Side-chain substitutions in a minibinder against a hemerythrin domain protein

The surface this binder covers is mostly helical, with a loop at one edge, and it mixes hydrophobic patches with many charged side chains. It belongs to a hemerythrin domain-containing protein from a Rhodocyclaceae bacterium. The binder is a 91-residue miniprotein that faces it with two helices.

Target sequence: MFRPAIDPMRLPSVGDEKLDAQHRVLLQLGLEASTELGHTFDRSAHRLLNNLVEAIEDHFETEERKLAAVGYPDLDAHRQLHLEVQEKVADLLLNASLGNCSPVEITKLVLNWVEDHVRNADLPYAEFLERAHRACETV

Starting binder sequence: MSIKEVIKEQGKKEVREYLPDTFEAVYRMFMREIRRMEEDLEELKKALEESGGDEELKKRVEKLEKEIADVKRRAEKRLEKIREALEEVDQ

The predicted pose of the binder on its target:
Amino acid sequence: MFRPAIDPMRLPSVGDEKLDAQHRVLLQLGLEASTELGHTFDRSAHRLLNNLVEAIEDHFETEERKLAAVGYPDLDAHRQLHLEVQEKVADLLLNASLGNCSPVEITKLVLNWVEDHVRNADLPYAEFLERAHRACETV
Amino acid sequence: MSIKEVIKEQGKKEVREYLPDTFEAVYRMFMREIRRMEEDLEELKKALEESGGDEELKKRVEKLEKEIADVKRRAEKRLEKIREALEEVDQ
Repeated sequence: MFRPAIDPMRLPSVGDEKLDAQHRVLLQLGLEASTELGHTFDRSAHRLLNNLVEAIEDHFETEERKLAAVGYPDLDAHRQLHLEVQEKVADLLLNASLGNCSPVEITKLVLNWVEDHVRNADLPYAEFLERAHRACETV
Repeated sequence: MSIKEVIKEQGKKEVREYLPDTFEAVYRMFMREIRRMEEDLEELKKALEESGGDEELKKRVEKLEKEIADVKRRAEKRLEKIREALEEVDQ
């Protein structure tokens, strides 16, 4: 039985509704994939994993664009973290497509990474976003 | 042919069906990052030109050019592995 360690509704907010919704979508897709994936990599598993990959790409693009727009000073370091995981995800997708990696292990790795990233890398920018939004309001 | 070999052959047929989609996903992931980095490079080169050749900006341009080349090389390496895997399954 899968025991979920991550509840999408328990992720902390970064103060941006769209980014918060995307974080929840990533975890929900990962949980769905972990529930649907068996021991073999079939067409349904491949599509679920590709949906997760696309959601990750869309989220990184949206997040980086919003942080760039407000001049977040640590954006380069944040982008480096995104690139590192994208390369790991590419390797996992390739290995799973070749039957060399358990699909459920992939989703567990991604789910744990998403939660750690939100708490440790995304939350630090939340204060910066709030200050930028207030600065725009006063003008 | 053993049961284990039959299962392996069925897995090869499924992998062949999915490898083009895997190629596209890997390609798209890397191309988005590369395009973003190339846009940053274009802005940095513009700043360098406007500065009249500032040495710090020149170093930043050279560093970013190397980073882009590295990402492209890593992307090509993975895409080649997918292509090679597709050829092996077809045999």

All structures and binding outcomes here are computed predictions, with no affinity measurement behind them. Each candidate makes a substitution in the running best, initially the starting binder, and is compared with it. Substitutions always refer to binder residues.

1. What does V71Y do in the binder's second helix, where Val71 only grazes the target's Leu83? Result: Predicted binding is unchanged, and the starting binder remains the running best. The tyrosine rests against target Leu83 and Glu87, while binder Lys81 loses contact with target Leu94. The larger ring apparently fits, but its extra contact brings no net benefit.

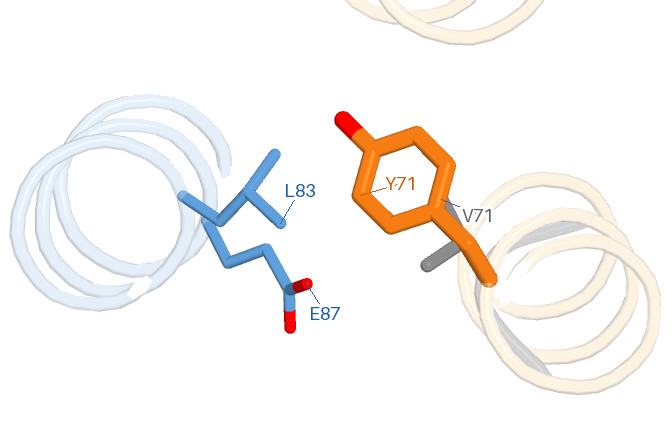
V71Y beside target Leu83 and Glu87, with the old side chain gray, the new one orange and target residues blue. Only one of the repeated predictions is pictured each time, with dashes for its possible hydrogen bonds; some don't hold up in repeat predictions, and the text doesn't count them.

2. How does Y18N fare in the first helix, where Tyr18 lies against target Phe41, Asp42, Arg43 and His46 and hydrogen-bonds to the Arg43 backbone? Result: The substitution is predicted to strengthen binding greatly, and it enters the running best. Asn18 hydrogen-bonds to the backbone of target Phe41 and to His46, and touches both residues as well as Ser97. Binder Leu19 also gains contact with target Leu98. A short amide can both donate and accept hydrogen bonds, and it probably lets this part of the helix settle against the target's loop better than the bulky ring does.

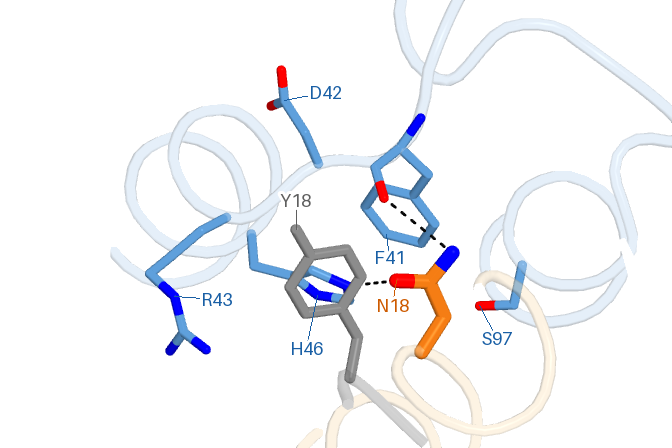
Y18N with target Phe41, Asp42, Arg43, His46 and Ser97.

3. What follows from D40Q, given that binder Asp40 forms a salt bridge with target Arg79? Result: By the model, this candidate is about as likely to bind as the running best, and it is not kept. Gln40 hydrogen-bonds to target Asp76 and Arg79. A neutral amide can pair with both an acid and a base, which may make up for the lost charge pair.

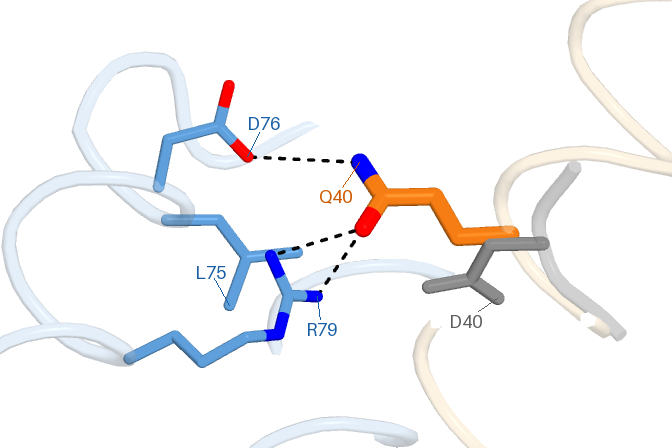
D40Q with target Leu75, Asp76 and Arg79.

4. What is the effect of R32K, where binder Arg32 leans on target Glu57 and forms salt bridges with Glu57, Asp58 and Glu61? Result: Predicted binding is reduced, so arginine stays. Lys32 pairs only with Glu57. Farther away, binder Asn18 loses close contact with target Phe41 and Ser97, and binder Leu19 with target Leu98. Lysine's compact charged tip spans an acidic cluster less readily than arginine's broad guanidinium group, but the distant losses may account for as much of the decline.

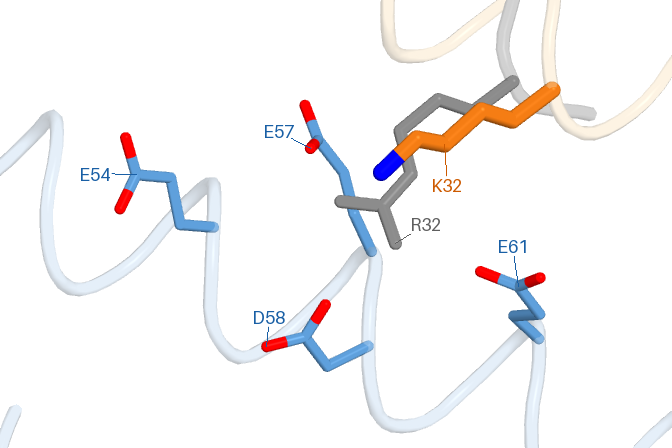
R32K with target Glu54, Glu57, Asp58 and Glu61.

5. What happens with A25G, when Ala25 in the first helix only brushes target Glu57 and Leu93? Result: The substitution is predicted to weaken binding sharply and is dropped. Gly25 keeps just a faint contact with Glu57. Although new hydrogen bonds appear around target Arg43 and His46, binder Met29, Phe30 and Glu33 lose contact with target Val89, Ala90 and Arg79, respectively. Removing the methyl group may leave a gap and loosen the helix in the middle of the interface, disturbing the residues that follow.

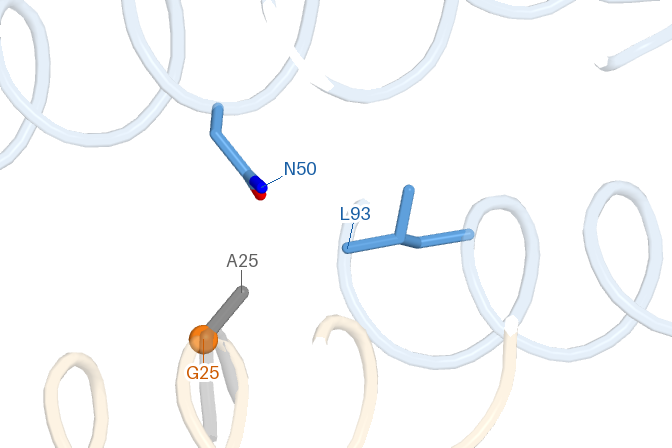
A25G with target Asn50 and Leu93.

6. What does D21F do in the first helix, where Asp21 makes only light contact with target His46? Result: Predicted binding is improved, and the running best now carries Y18N/D21F. Phe21 lies against target Phe41, His46 and Asn50, and binder Leu19 gains contact with target Ser97. The likely reason is that a ring covers this partly aromatic surface, which the short, charged aspartate leaves largely unused.

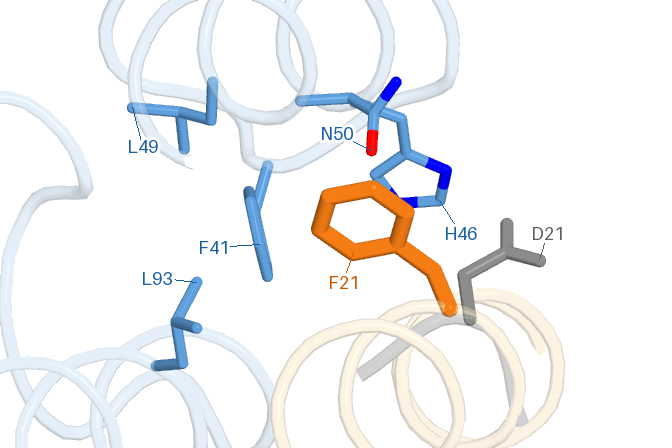
D21F with target Phe41, His46, Leu49, Asn50 and Leu93.

7. How does F23Y fare at a first-helix position where Phe23 has no lasting contact with the target? Result: The model finds binding about equally likely, and the running best stands. Tyr23 does not engage the target either, so its added hydroxyl has no partner there. The hydrogen bond from the binder's Met29 backbone to target Glu57 disappears without evident cost.

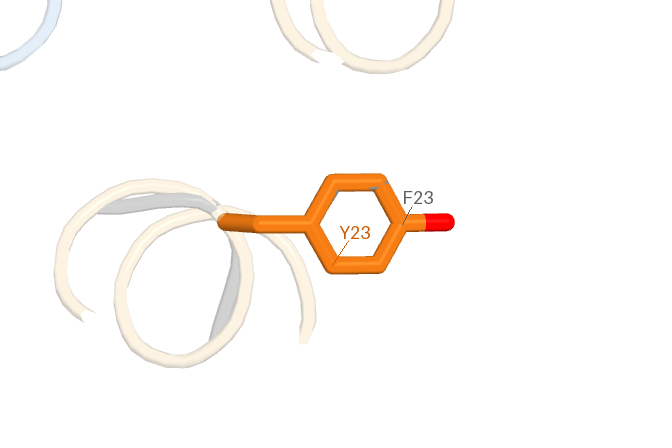
F23Y, with no target residue near enough to draw.

8. What comes of V6S, early in the first helix, where Val6 sits clear of the target? Result: Predicted binding is essentially the same, and valine is retained. Ser6 also stays clear, and no contacts change elsewhere. Trading a hydrophobic side chain for a small polar one seems to matter little this far from the interface.

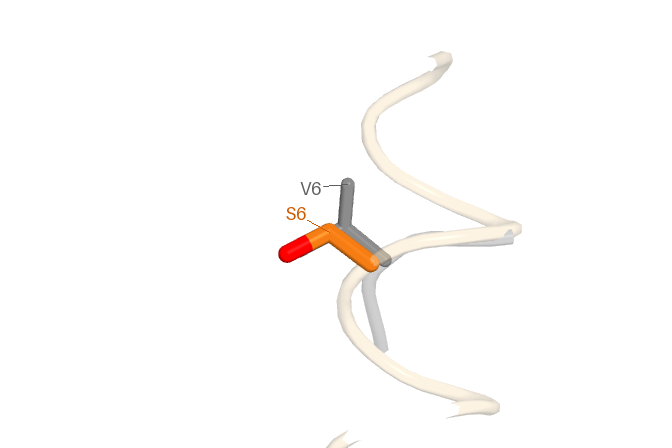
V6S, with no target residue close by.

9. What about Q10F, one helical turn along, where Gln10 has no regular partner on the target? Result: The substitution is predicted to leave binding much as it is, and it is not adopted. Phe10 finds no partner either, and the bond between the binder's Met29 backbone and target Glu57 again drops out. An aromatic ring presumably helps only where there is a surface within reach.

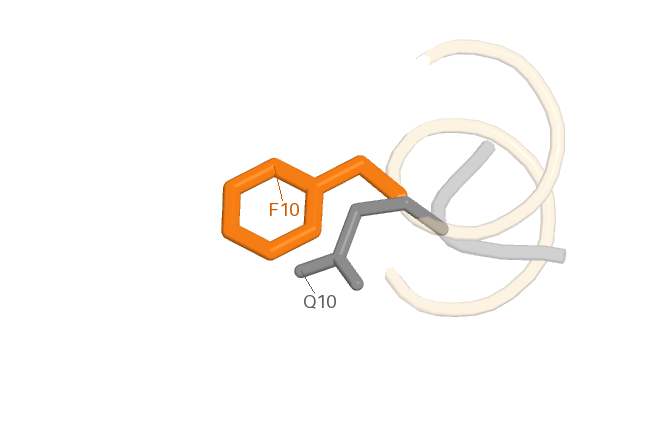
Q10F, with no target residue in the close-up.

10. What is the effect of D70H in the second helix, where Asp70 makes no consistent target contact? Result: Predicted binding holds level, and so the running best stays. His70 remains out of contact, and the binder's Met29 backbone bond to target Glu57 is lost once more. Removing a negative charge could ease the approach to an acidic surface, but this one is probably too distant to matter.

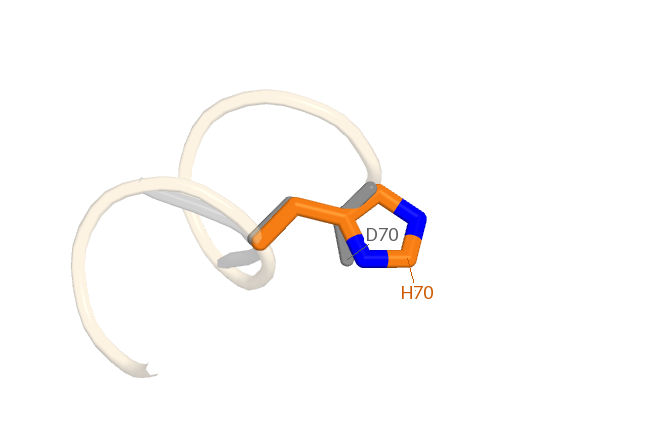
D70H, with no target residue near enough to show.

11. How does A25V fare, replacing the binder alanine that lightly touches target Glu57 and Leu93? Result: Predicted binding is unchanged, and alanine stays. Val25 nestles against target Val53 and Leu93, while the binder's Met29 backbone bond to target Glu57 is lost. Taken with A25G, this suggests that the position needs a side chain, but that a small one is enough. Valine's added contact may be offset by its poorer fit to a helical backbone.

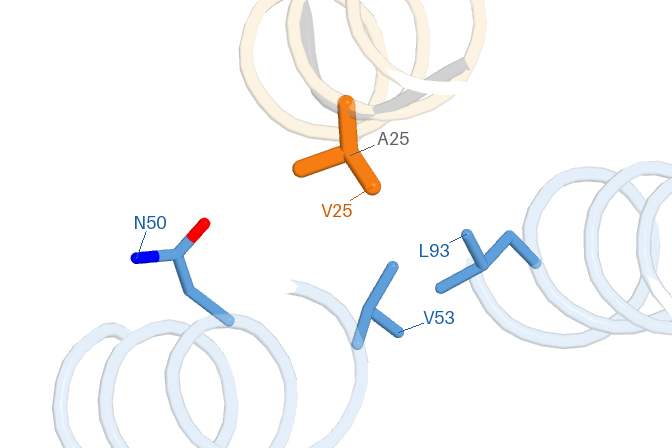
A25V with target Asn50, Val53 and Leu93.

12. What does M1L do at the binder's amino terminus, where Met1 lies outside the helix and off the interface? Result: The candidate is neither more nor less likely to bind, by the model, and is set aside. Leu1 does not reach the target, and the other contacts persist, as would be expected of a conservative swap at a chain end.

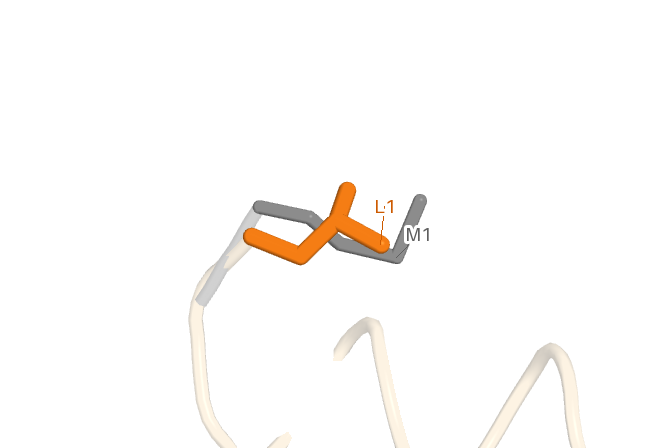
M1L, with no target residue nearby.

13. What follows from R74E in the second helix, where Arg74 rests on target Glu87 and forms a salt bridge with it? Result: Predicted binding hardly moves, and the running best is kept. Glu74 puts a negative charge next to Glu87, while elsewhere binder Phe21 gains contact with target Leu49. The local contacts do not explain why the reversal is tolerated. The original pair may contribute little, as is common for salt bridges exposed to water.

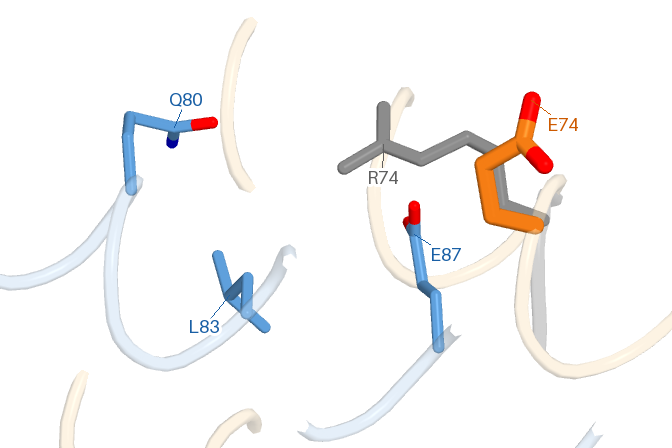
R74E with target Gln80, Leu83 and Glu87.

14. What happens with M29L, where binder Met29 lies across target Val53, Glu57, Gln86, Val89 and Ala90, with a backbone hydrogen bond to Glu57? Result: The candidate is less likely to bind, by the model, so methionine stays. Leu29 keeps the hydrogen bond and most of these neighbours but loses Ala90. A new salt bridge between binder Arg78 and target Glu87 does not make up the difference. Methionine's flexible, unbranched chain probably follows this site more closely than the shorter, branched leucine can.

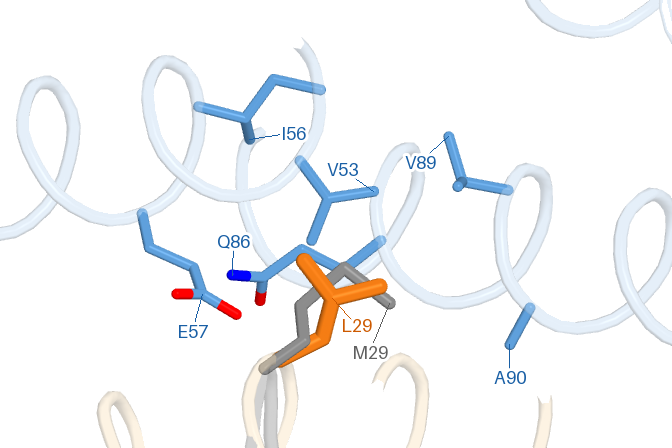
M29L with target Val53, Ile56, Glu57, Gln86, Val89 and Ala90.

15. How does R32K fare with binder Phe21 in place, and Arg32 still bridging target Glu57, Asp58 and Glu61? Result: Predicted binding is about the same this time, and arginine is retained. Lys32 rests on Glu57 and pairs with it alone, and binder Glu17 gains a salt bridge to target Arg43. The contacts of binder Asn18 and Leu19 survive, perhaps steadied by Phe21. Since Asp58 and Glu61 are given up in both R32K candidates, that loss alone is unlikely to explain the earlier decline.

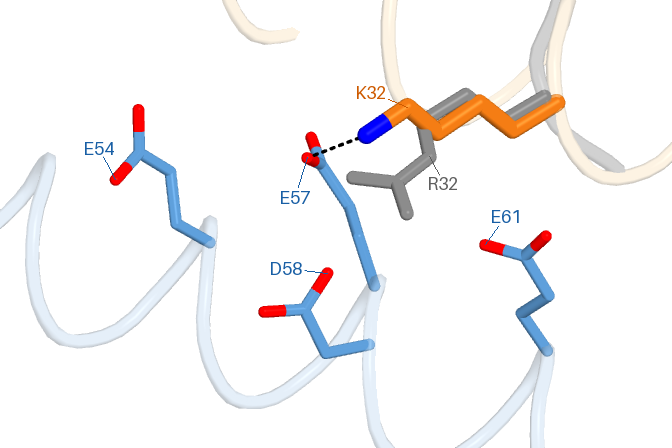
R32K in the Phe21 binder, with target Glu54, Glu57, Asp58 and Glu61.

16. What comes of E33A, where binder Glu33 touches target Arg79 and Leu83, pairs with Arg79, and sits near the like-charged Glu64? Result: The substitution is predicted to make no clear difference to binding and is not carried forward. Ala33 only skims target Leu83 and Gln86, and binder Arg78 gains a salt bridge to target Glu87. Alanine removes an attraction and a repulsion together, and the two may roughly cancel.

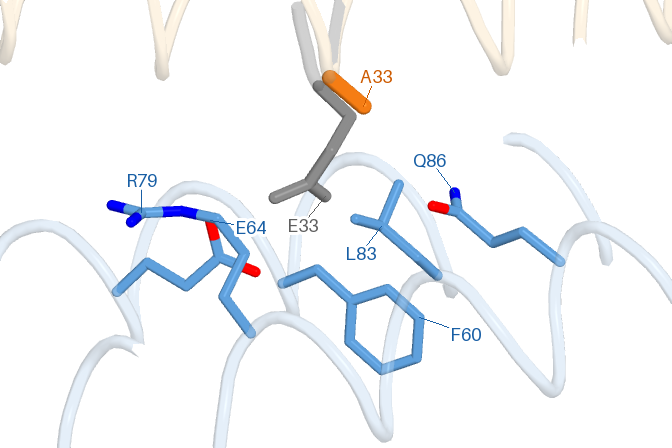
E33A with target Phe60, Glu64, Arg79, Leu83 and Gln86.

17. What does R28G do, where binder Arg28 hydrogen-bonds to target Asn50 and lies along Glu57 in a salt bridge? Result: Predicted binding is unchanged, as is the running best. Gly28 loses hold of the target, while binder Phe21 gains contact with target Leu49 and binder Arg78 pairs with target Glu87. Those gains may compensate, or Arg28 may be dispensable with Arg32 also serving Glu57. Glycine is thus tolerated in this helix, which suggests that the cost of A25G depends on its setting.

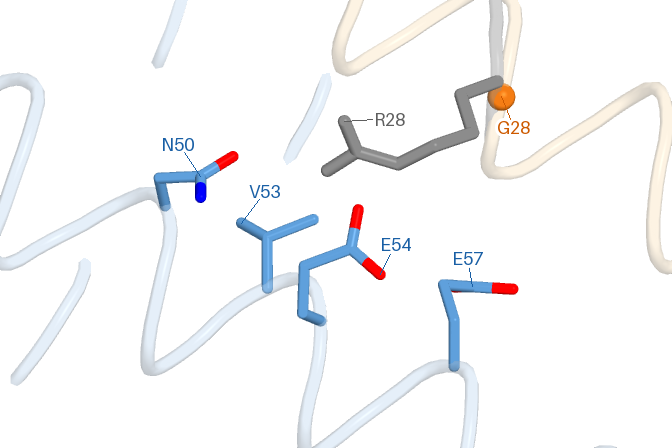
R28G with target Asn50, Val53, Glu54 and Glu57.

The best design overall carries Y18N/D21F. It is predicted to bind far better than the starting binder, and the model is confident in its interface.

Final binder sequence: MSIKEVIKEQGKKEVRENLPFTFEAVYRMFMREIRRMEEDLEELKKALEESGGDEELKKRVEKLEKEIADVKRRAEKRLEKIREALEEVDQ

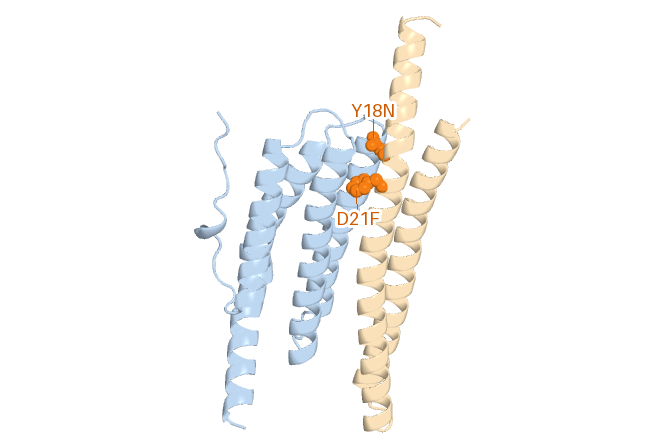
The whole final complex, with the target pale blue, the binder pale orange and the side chains of Y18N/D21F as orange spheres.

What does this target want from a binder? The predictions favor a close fit along the binder's first helix. Near target Phe41 and His46, they favor a short hydrogen-bonding side chain, asparagine, at binder position 18 and an aromatic ring at 21. In the middle, they favor a small nonpolar side chain at 25, either alanine or valine, and methionine at 29, reaching across target Val53, Val89 and Ala90. Binder Leu19, Thr22 and Val26 cover target Leu98, Leu93 and Ala90 in the modelled complex, though no candidate tests them.

Individual charge pairs appear to matter less, since binder positions 28, 33, 40 and 74 each give up a salt bridge without a clear predicted cost. Arginine is the safer choice at 32, facing the target's acidic cluster, because lysine at best matches it. The predictions argue against glycine at 25 and leucine at 29, and show no gain from the substitutions tried away from the interface.